# Mutating a minibinder against a Burkholderiales DUF2059 protein

A methionine stood out on the target's helical surface, a long, flexible, nonpolar side chain among alanines, glycines and polar neighbours. The target was a DUF2059 domain-containing protein from Burkholderiales, and the binder was an 80-residue helical miniprotein.

Target sequence: MQTRIHFHYLLVLAFIAPAVHAQSTPAKKELVAKILKIQQPGIEAMARGLVEQPAAELMQRAGLALNTRVAADKRDAVGKEIQADVKKYIDDAGPLIQARATRLAPTTIGTLLEEKFTEEELKQVVAIIESPAYNKFQQLGGDMQRVLTEKLIAETRPQIEPKVRAMEVSIAKRLGIPAPEEAAAAAAKPAAKAPAKAASK

Starting binder: NKSVMKFFAKMYDLMSPIKDKFIAALLILYFYALGDDDDEEEELLEEYYEKFKDDAFNSPGGVIYFIIFDILYEIFKRRR

Predicted starting complex, target first:
């Protein structure tokens, strides 16, 4: 299939390509727009998570540095300044990335949906995600997780806690640090790490 | 240390992803374990224990983070 010979093949492929379900139609675009509208909260959450990732990293490092590099009587003031800096960043970047994600969704997620699904399949997806039974099931997700997890924790804690302790002992040995009971005392005053000792004040 | 615990309490409040809330909650617990008997530290820890329990149970995949946190919470609370 050479490019020279493909002139009439291009006409045939163009004609056939509109008949393949990868062809986008006004009906498909409308169905996809409905899906994107329902997915809007998820898209916004993903976008916010992206901008919050460097803030989370910096706050972790800054909080530990507050303990080791800032005098105890200045920690509240410096901490508040850092918190304000992070809040300003999130307040500035959050709406920007959420707006951009909303604007990009039709040409990214939307195009993918138009390419992967037929019009009939998109109708079925919309019918599912709009259905009262599906929405009720989704709203119950937290409750279903909670009722299972509360019982699961209660029944397995006696079996899991010893395994966590065994893992802590093994890790401590490999690192050459105190056993879990000694690690708990070191966490109360971790003499090998300056931050923990300063924090005990 | 109340100051550092309050800093990580603010980190908890500012972060949206349950993973980052988990990390903040662990750091609150860690610095609680380093402190002395203090009613404000105890109240702050209990406040964020309950916040994290609620947030984790209402987040996809958050339950695993709460299981880990709760095990460590019981260990560190007992040793203080």
């Amino acid at each position: 299939m050479q490019t020279r010979i493909h002139f009439h093949y291009l006409l045939v492929l163009a004609f056939i390509a509109p008949a393949v379900h990868a062809q986008s139609t006004p009906a498909k675009k409308e169905l996809v727009a409905k899906i994107l509208k329902i997915q809007q909260p998820g898209i916004e959450a993903m976008a916010r998570g992206l901008v919050e990732q460097p803030a989370a990293e910096l706050m972790q490092r800054a909080g530990l540095a507050l303990n080791t590099r800032v005098a105890a009587d200045k920690r509240d003031a410096v901490g508040k300044e850092i918190q304000a800096d992070v809040k300003k960043y999130i307040d500035d970047a959050g709406p920007l990335i959420q707006a951009r994600a909303t604007r990009l969704a039709p040409t990214t997620i939307g195009t993918l949906l138009e390419e992967k699904f037929t019009e009939e399949e998109l109708k079925q997806v919309v019918a599912i995600i709009e259905s009262p039974a599906y929405n009720k099931f989704q709203q119950l997700g937290g409750d279903m997780q909670r009722v299972l997890t509360e019982k699961l924790i209660a029944e397995t804690r006696p079996q899991i806690e010893p395994k966590v302790r065994a893992m802590e002992v093994s890790i401590a040995k490999r690192l050459g640090i105190p056993a879990p009971e000694e690690a708990a005392a070191a966490a109360a005053k971790p003499a090998a790490k300056a931050p923990a000792k300063a924090a005990s004040k | 240390n109340k100051s550092v615990m309050k800093f990580f309490a603010k980190m908890y409040d500012l972060m949206s992803p349950i993973k980052d809330k988990f990390i903040a909650a662990l750091l609150i617990l860690y610095f609680y374990a380093l402190g002395d008997d203090d009613d404000e530290e105890e109240e702050l820890l209990e406040e964020y224990y309950e916040k994290f329990k609620d947030d984790a149970f209402n987040s996809p995949g958050g339950v695993i983070y709460f299981i880990i946190f709760d095990i460590l919470y019981e260990i560190f609370k007992r040793r203080r």

Every structure here was computed, and every verdict on binding came from those predicted interfaces, with nothing measured. A script chose the mutations, and each candidate was built on and compared with the best design so far, the current lead.

## 1. Asp20→Phe/Leu27→Phe

Both positions lay in the binder's second helix, where Asp20 rested against target Ala56 and Leu27 only grazed target Gln60 and Leu64. With the pair in place, the starting design was predicted to be outperformed, and both mutations were carried forward.

Phe20 spread across target Glu52, Gln53 and Ala56, while Phe27 settled onto Gln60 and Leu64. The pose shifted, and binder Ile67 and Ile71 lost their packing. The rings probably buried more surface, though neither could be credited alone.

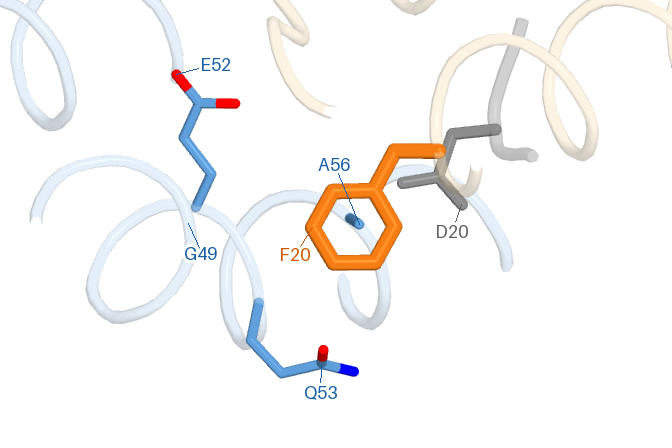
Asp20→Phe near target Gly49, Glu52, Gln53 and Ala56, with the old side chain gray, the new one orange and target residues blue. Only one of the repeated predictions is pictured each time, with dashes for its possible hydrogen bonds; a bond that most other predictions lack is treated as absent in the text.

## 2. Leu14→Glu

Leu14, in the binder's first helix, packed against target Met59, Val86 and Lys87. Due to this mutation, the predicted interaction was severely undermined, and the lead was kept.

No reliable pose emerged. The likely problem was the cost of burying a carboxylate against methionine and valine, even with a lysine nearby.

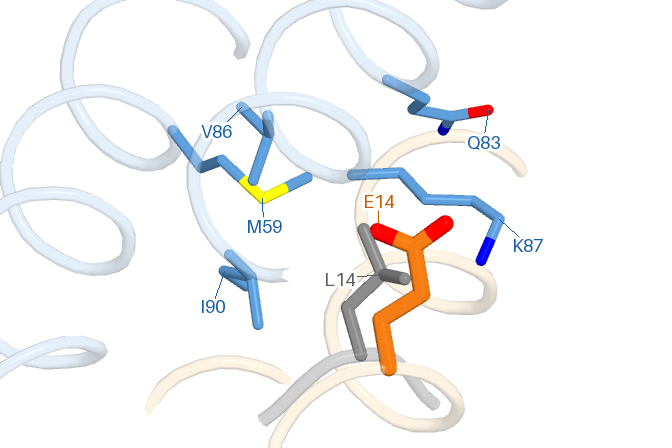
Leu14→Glu near target Met59, Gln83, Val86, Lys87 and Ile90.

## 3. Pro17→Asn

Pro17 sat in the loop after the binder's first helix, just brushing target Gly49 and Glu52. Modeling suggested that the binder gained affinity upon this change, and Asn17 joined the lead.

The new residue formed a backbone hydrogen bond with target Glu52. Binder Phe8 also reached target Met59, and binder Met11 traded Ala56 for Gln83 and Val86. Proline has no backbone NH and restricts a loop's shape, so replacing it plausibly made the bond possible.

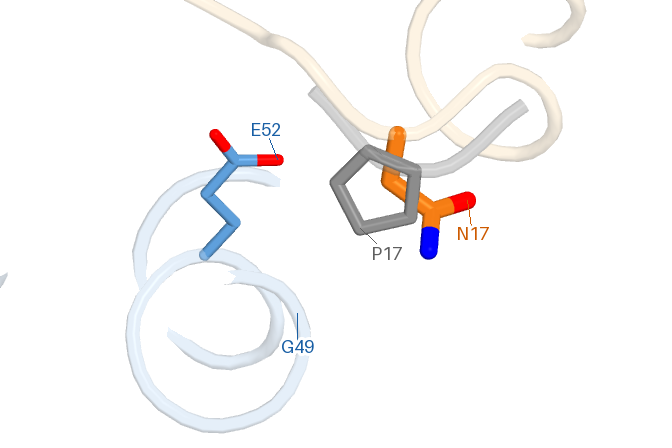
Pro17→Asn near target Gly49 and Glu52.

## 4. Phe20→Leu/Leu72→Tyr

Binder Phe20 covered target Glu52, Gln53 and Ala56, while Leu72 in the fourth helix had no stable partner. With both mutations, the current lead was predicted to be roughly matched, so neither was kept.

Leu20 touched the same residues, and Tyr72 skimmed target Glu168. The pose shifted, rearranging contacts along the first helix. Leucine may have been an adequate nonpolar substitute, but the pairing left its own effect uncertain.

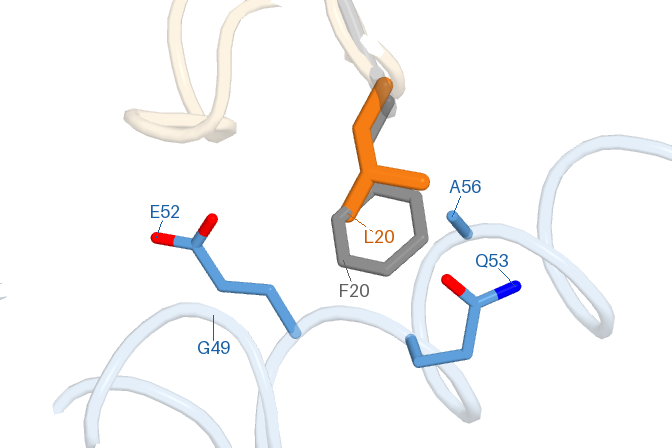
Phe20→Leu near target Gly49, Glu52, Gln53 and Ala56.

## 5. Asp70→Tyr

Asp70, in the binder's fourth helix, had begun with a salt bridge to target Arg157 but by now hardly reached it. Due to the tyrosine, the modelled interaction was reinforced, and this candidate became the lead.

Tyr70 packed on target Ile153 and hydrogen-bonded to Arg157, so a ring with a polar tip appeared to suit these unlike neighbours. The pose also moved: binder Leu14 regained target Met59, Phe8 left it, and Met11 returned from Gln83 and Val86 to Ala56.

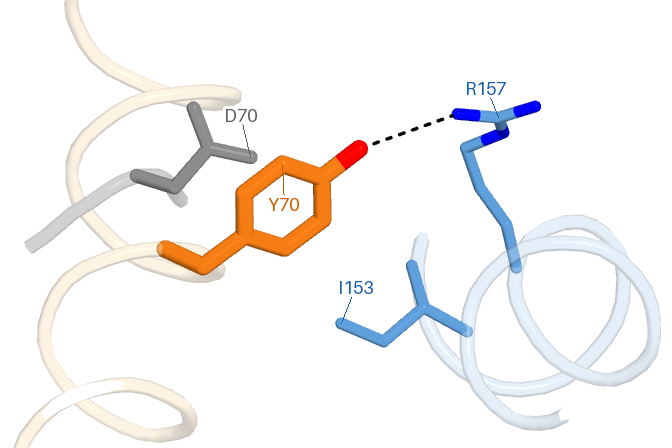
Asp70→Tyr near target Ile153 and Arg157.

## 6. Phe20→Met

In the current lead, binder Phe20 lay across target Gly49, Glu52, Gln53 and Ala56. Modeling suggested that the binder lost affinity with methionine here, so Phe20 stayed.

In a shifted pose, Met20 kept Gln53 and Ala56 but missed Gly49 and Glu52. Glycine and alanine leave a shallow surface on a helix, which a broad ring probably covered better than a thin, flexible chain.

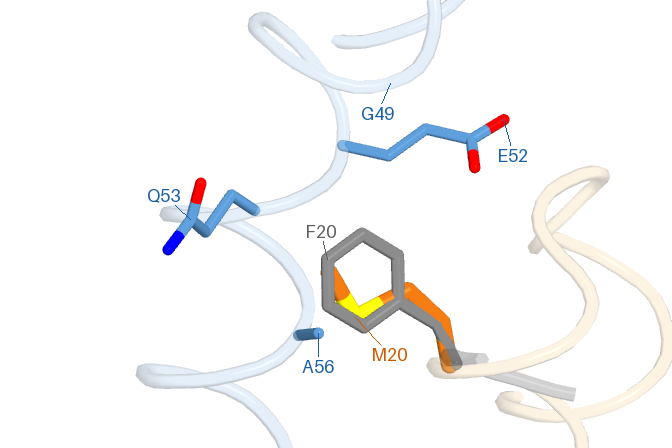
Phe20→Met near target Gly49, Glu52, Gln53 and Ala56.

## 7. Phe20→Glu/Tyr70→Phe

Binder Phe20 spanned the patch from target Gly49 to Ala56, and binder Tyr70 engaged Ile153 and Arg157. With these mutations, the current lead was predicted to remain the better binder.

The pose shifted, Glu20 touched only Ala56, and Phe70 kept Ile153 without the bond to Arg157. Reduced packing, a negative charge near target Glu52 and the missing hydroxyl could each have contributed.

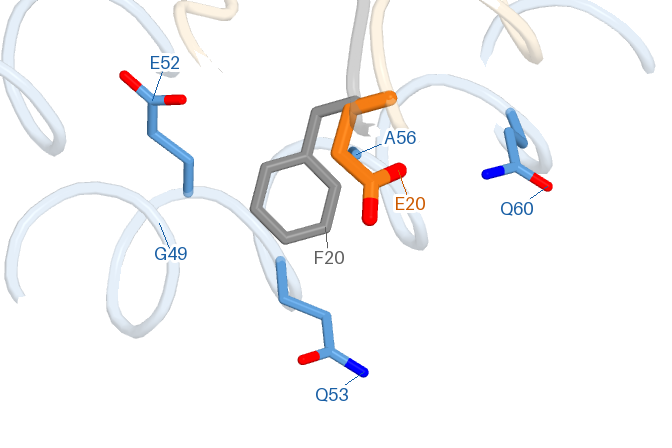
Phe20→Glu near target Gly49, Glu52, Gln53, Ala56 and Gln60.

## 8. Lys19→His

Lys19, in the binder's second helix, made only glancing contact with target Gln53. The predicted interaction was essentially undisturbed by histidine, and the lead stood.

His19 found no lasting partner. This position at the rim apparently had little to lose.

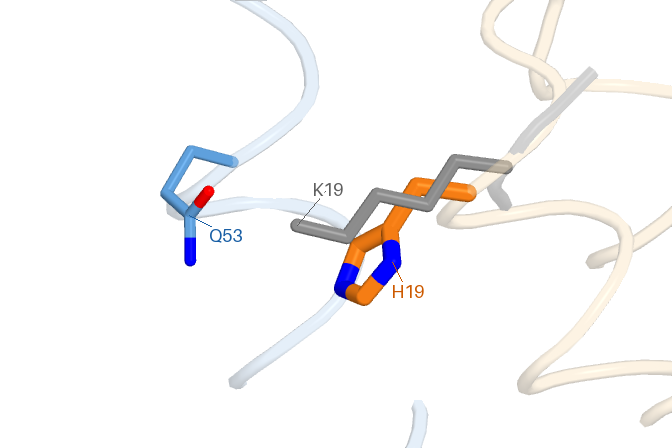
Lys19→His near target Gln53.

## 9. Arg78→Lys

Near the end of the binder's fourth helix, Arg78 formed a salt bridge with target Glu161 while lying close to the positive Arg157 and Arg165. Modeling suggested that the binder retained its affinity with lysine, and the mutation was not adopted.

Lys78 kept both the bridge and the like-charged neighbours, so the electrostatic balance probably changed little.

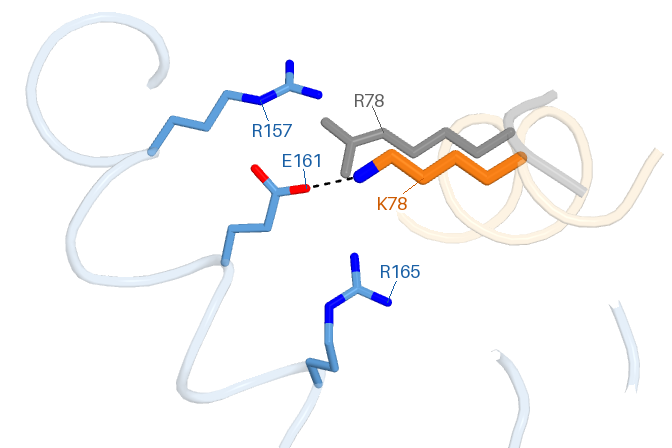
Arg78→Lys near target Arg157, Glu161 and Arg165.

## 10. Phe27→Met

Binder Phe27 leaned on target Gln60 and Leu64. With methionine substituted, the current lead was expected to be about equalled, and it stayed in place.

Met27 held Leu64 and let go of Gln60. Nonpolar contact with the leucine seemed sufficient, with no clear need for a ring.

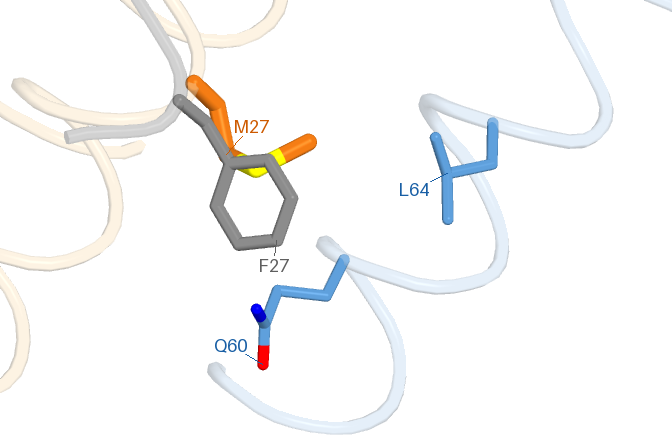
Phe27→Met near target Gln60 and Leu64.

## 11. Ile67→Val

Ile67, in the binder's fourth helix, now packed against target Thr149. Shortening it left the computed interaction about the same, and Ile67 was retained.

Val67, smaller by a methylene group, only just reached the threonine. That contact was presumably a minor one.

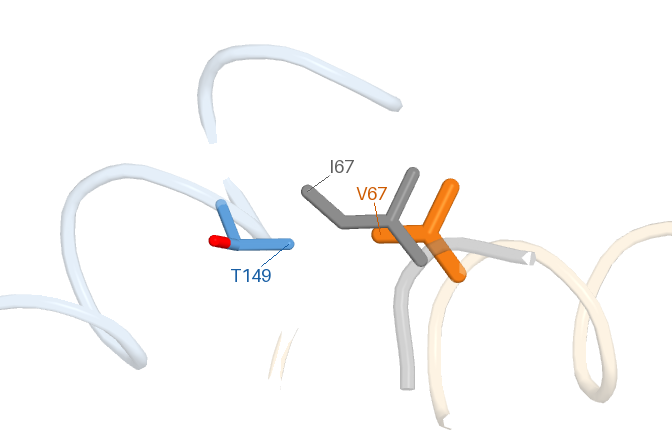
Ile67→Val near target Thr149.

## 12. Phe20→Lys

Binder Phe20 still covered target Gly49, Glu52, Gln53 and Ala56. Modeling suggested that affinity fell upon the change to lysine, and the lead was unchanged.

Lys20 kept all but Gly49 and hydrogen-bonded to Gln53, and in the shifted pose binder Lys6 formed a salt bridge with target Asp76. However, binder Met15 lost target Ala55, and binder Asn17 lost its bond to Glu52. The new polar contacts apparently could not make up for the missing ring and the disturbed loop.

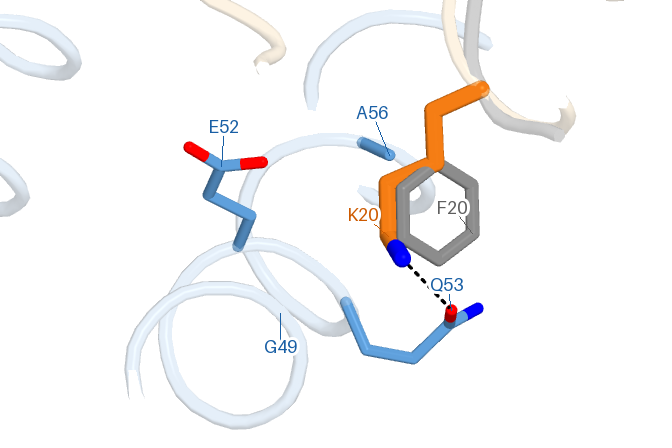
Phe20→Lys near target Gly49, Glu52, Gln53 and Ala56.

## 13. Met15→Phe

Met15, in the loop following the binder's first helix, rested on target Glu52, Ala55 and Ala56. With phenylalanine there, the candidate was predicted to bind about as well as the current lead, and it was set aside.

Phe15 kept those partners and added target Met59. The pose shifted, with the first helix gaining some contacts and losing others. The site seemed to accept a different large nonpolar group without rewarding the extra bulk.

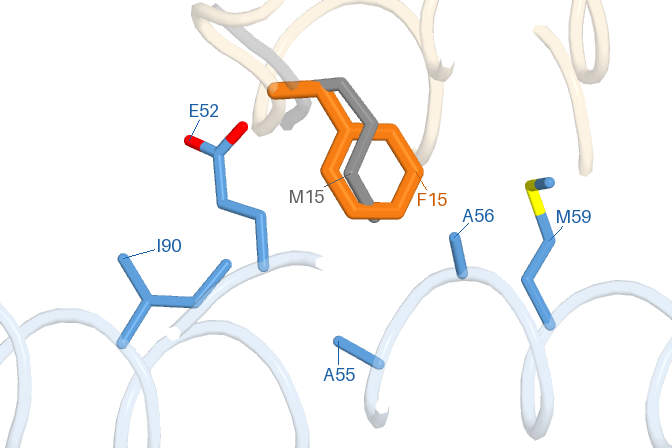
Met15→Phe near target Glu52, Ala55, Ala56, Met59 and Ile90.

## 14. Arg78→Gln

Binder Arg78 paired with target Glu161, close to Arg157 and Arg165. Removing its charge left the predicted interaction largely undisturbed, so the lead was kept.

Gln78 had no persistent target contact. Attraction and repulsion may have roughly cancelled here, or both may have been weak, and either reading also fitted the lysine result.

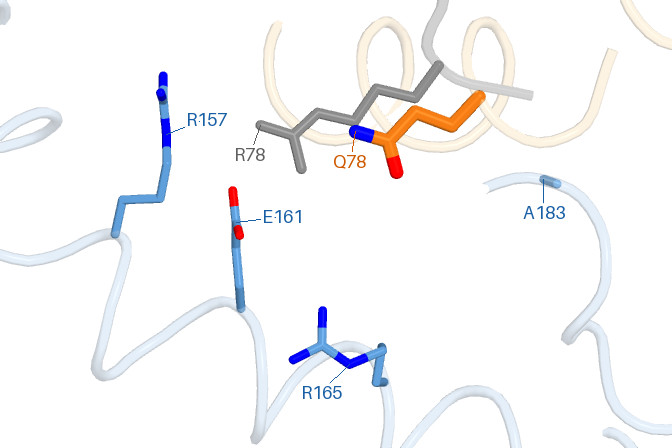
Arg78→Gln near target Arg157, Glu161 and Arg165.

## 15. Val4→Gln

Val4, near the start of the binder's first helix, packed against target Asn67. Modeling suggested that the binder lost affinity with glutamine, and Val4 remained.

Gln4 still packed on Asn67 and even added a hydrogen bond to it, so the contacts did not explain the decline.

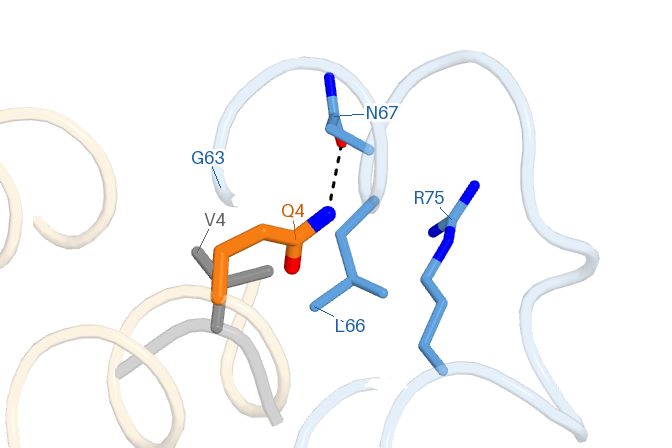
Val4→Gln near target Gly63, Leu66, Asn67 and Arg75.

## 16. Met11→Ile

Met11, in the binder's first helix, lay against target Ala56 and Met59. Set against the isoleucine variant, the current lead was predicted to be the stronger binder, and it was retained.

Ile11 touched only Met59. Isoleucine is also hydrophobic, but it is shorter and branches next to the backbone, so it probably lacked the reach to cover Ala56 too.

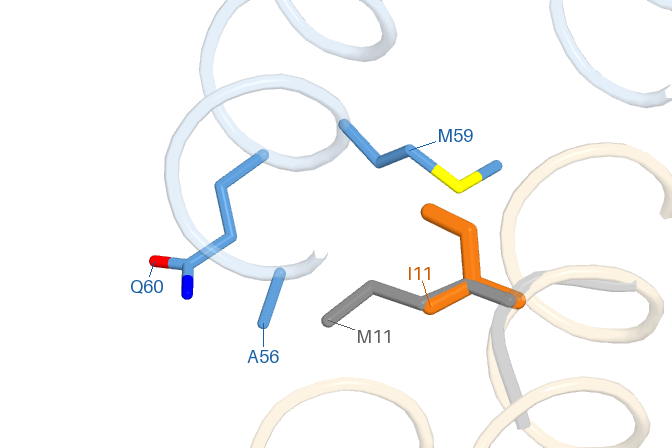
Met11→Ile near target Ala56, Met59 and Gln60.

## 17. Phe7→Arg/Phe31→Met

Phe7, in the binder's first helix, nestled among target Met59, Ala62, Gly63, Leu66, Gly79, Ile82 and Gln83. Binder Phe31, in the second helix, touched target Leu64 and Asn67. Due to these mutations, the modelled interaction was badly undermined, and both were discarded.

The binder could no longer be placed with confidence. A charge in the largely nonpolar Phe7 pocket was the likelier cause, although neither mutation was tested alone.

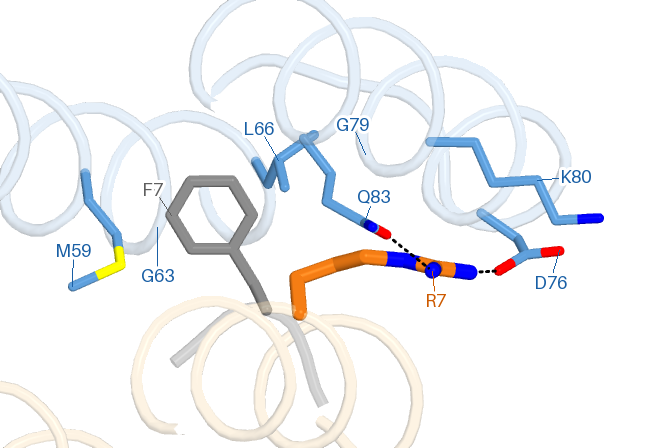
Phe7→Arg near target Met59, Gly63, Leu66, Gly79 and Gln83.

## 18. Met15→Asn

Binder Met15 packed on target Glu52, Ala55 and Ala56. Modeling suggested that the binder lost a great deal of affinity with asparagine, so the lead stood.

Asn15 kept Glu52 but left both alanines, and new contacts from binder Met11 to target Gln60 and binder Arg79 to target Pro180 did not compensate. Since phenylalanine had been tolerated, this position probably needed a large nonpolar side chain over the alanines.

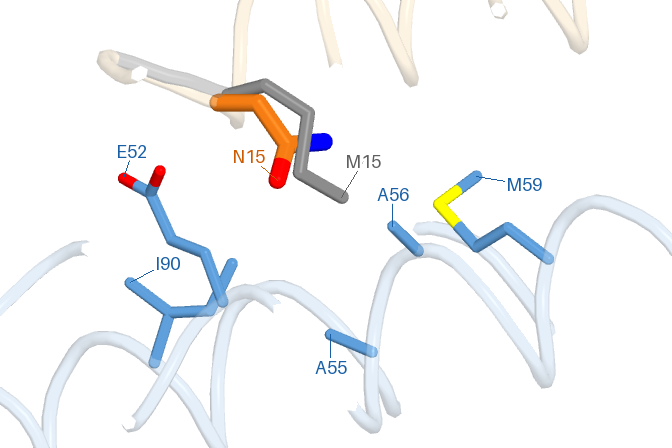
Met15→Asn near target Glu52, Ala55, Ala56, Met59 and Ile90.

## The resulting design and what the target favored

The best design was candidate 5, carrying Pro17→Asn/Asp20→Phe/Leu27→Phe/Asp70→Tyr. It had a confidently modelled interface and was predicted to bind far better than the starting design.

Final binder: NKSVMKFFAKMYDLMSNIKFKFIAALFILYFYALGDDDDEEEELLEEYYEKFKDDAFNSPGGVIYFIIFYILYEIFKRRR

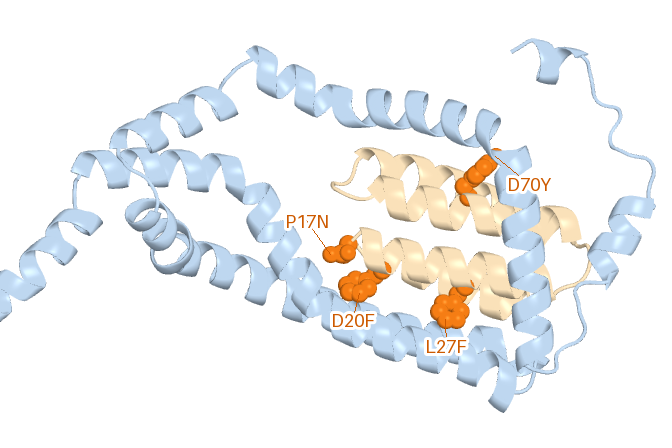
The whole final complex, with the target pale blue, the binder pale orange and the side chains that differ from the start as orange spheres.

The predictions favored a nonpolar core around target Met59, made of binder Phe7 in its pocket, a long Met11 reaching Ala56, and Leu14 against Val86. Beside it, they favored methionine or phenylalanine at binder position 15 and a broad ring at 20, over the target's small Gly49, Ala55 and Ala56. Leucine at 20 held up only in a paired change, while methionine and lysine fell short.

The favored polar contacts were a backbone hydrogen bond from binder Asn17 to target Glu52 and a bond from Tyr70 to target Arg157, with its ring on Ile153. Binder positions 19, 27, 67 and 78 tolerated the substitutions tried, whereas position 4 preferred valine to glutamine.

Above all, the predictions argued against a charge at binder position 14, probably also at 7, and a small polar residue at 15. They also gave no reason to trade a well-fitted nonpolar side chain for an extra hydrogen bond.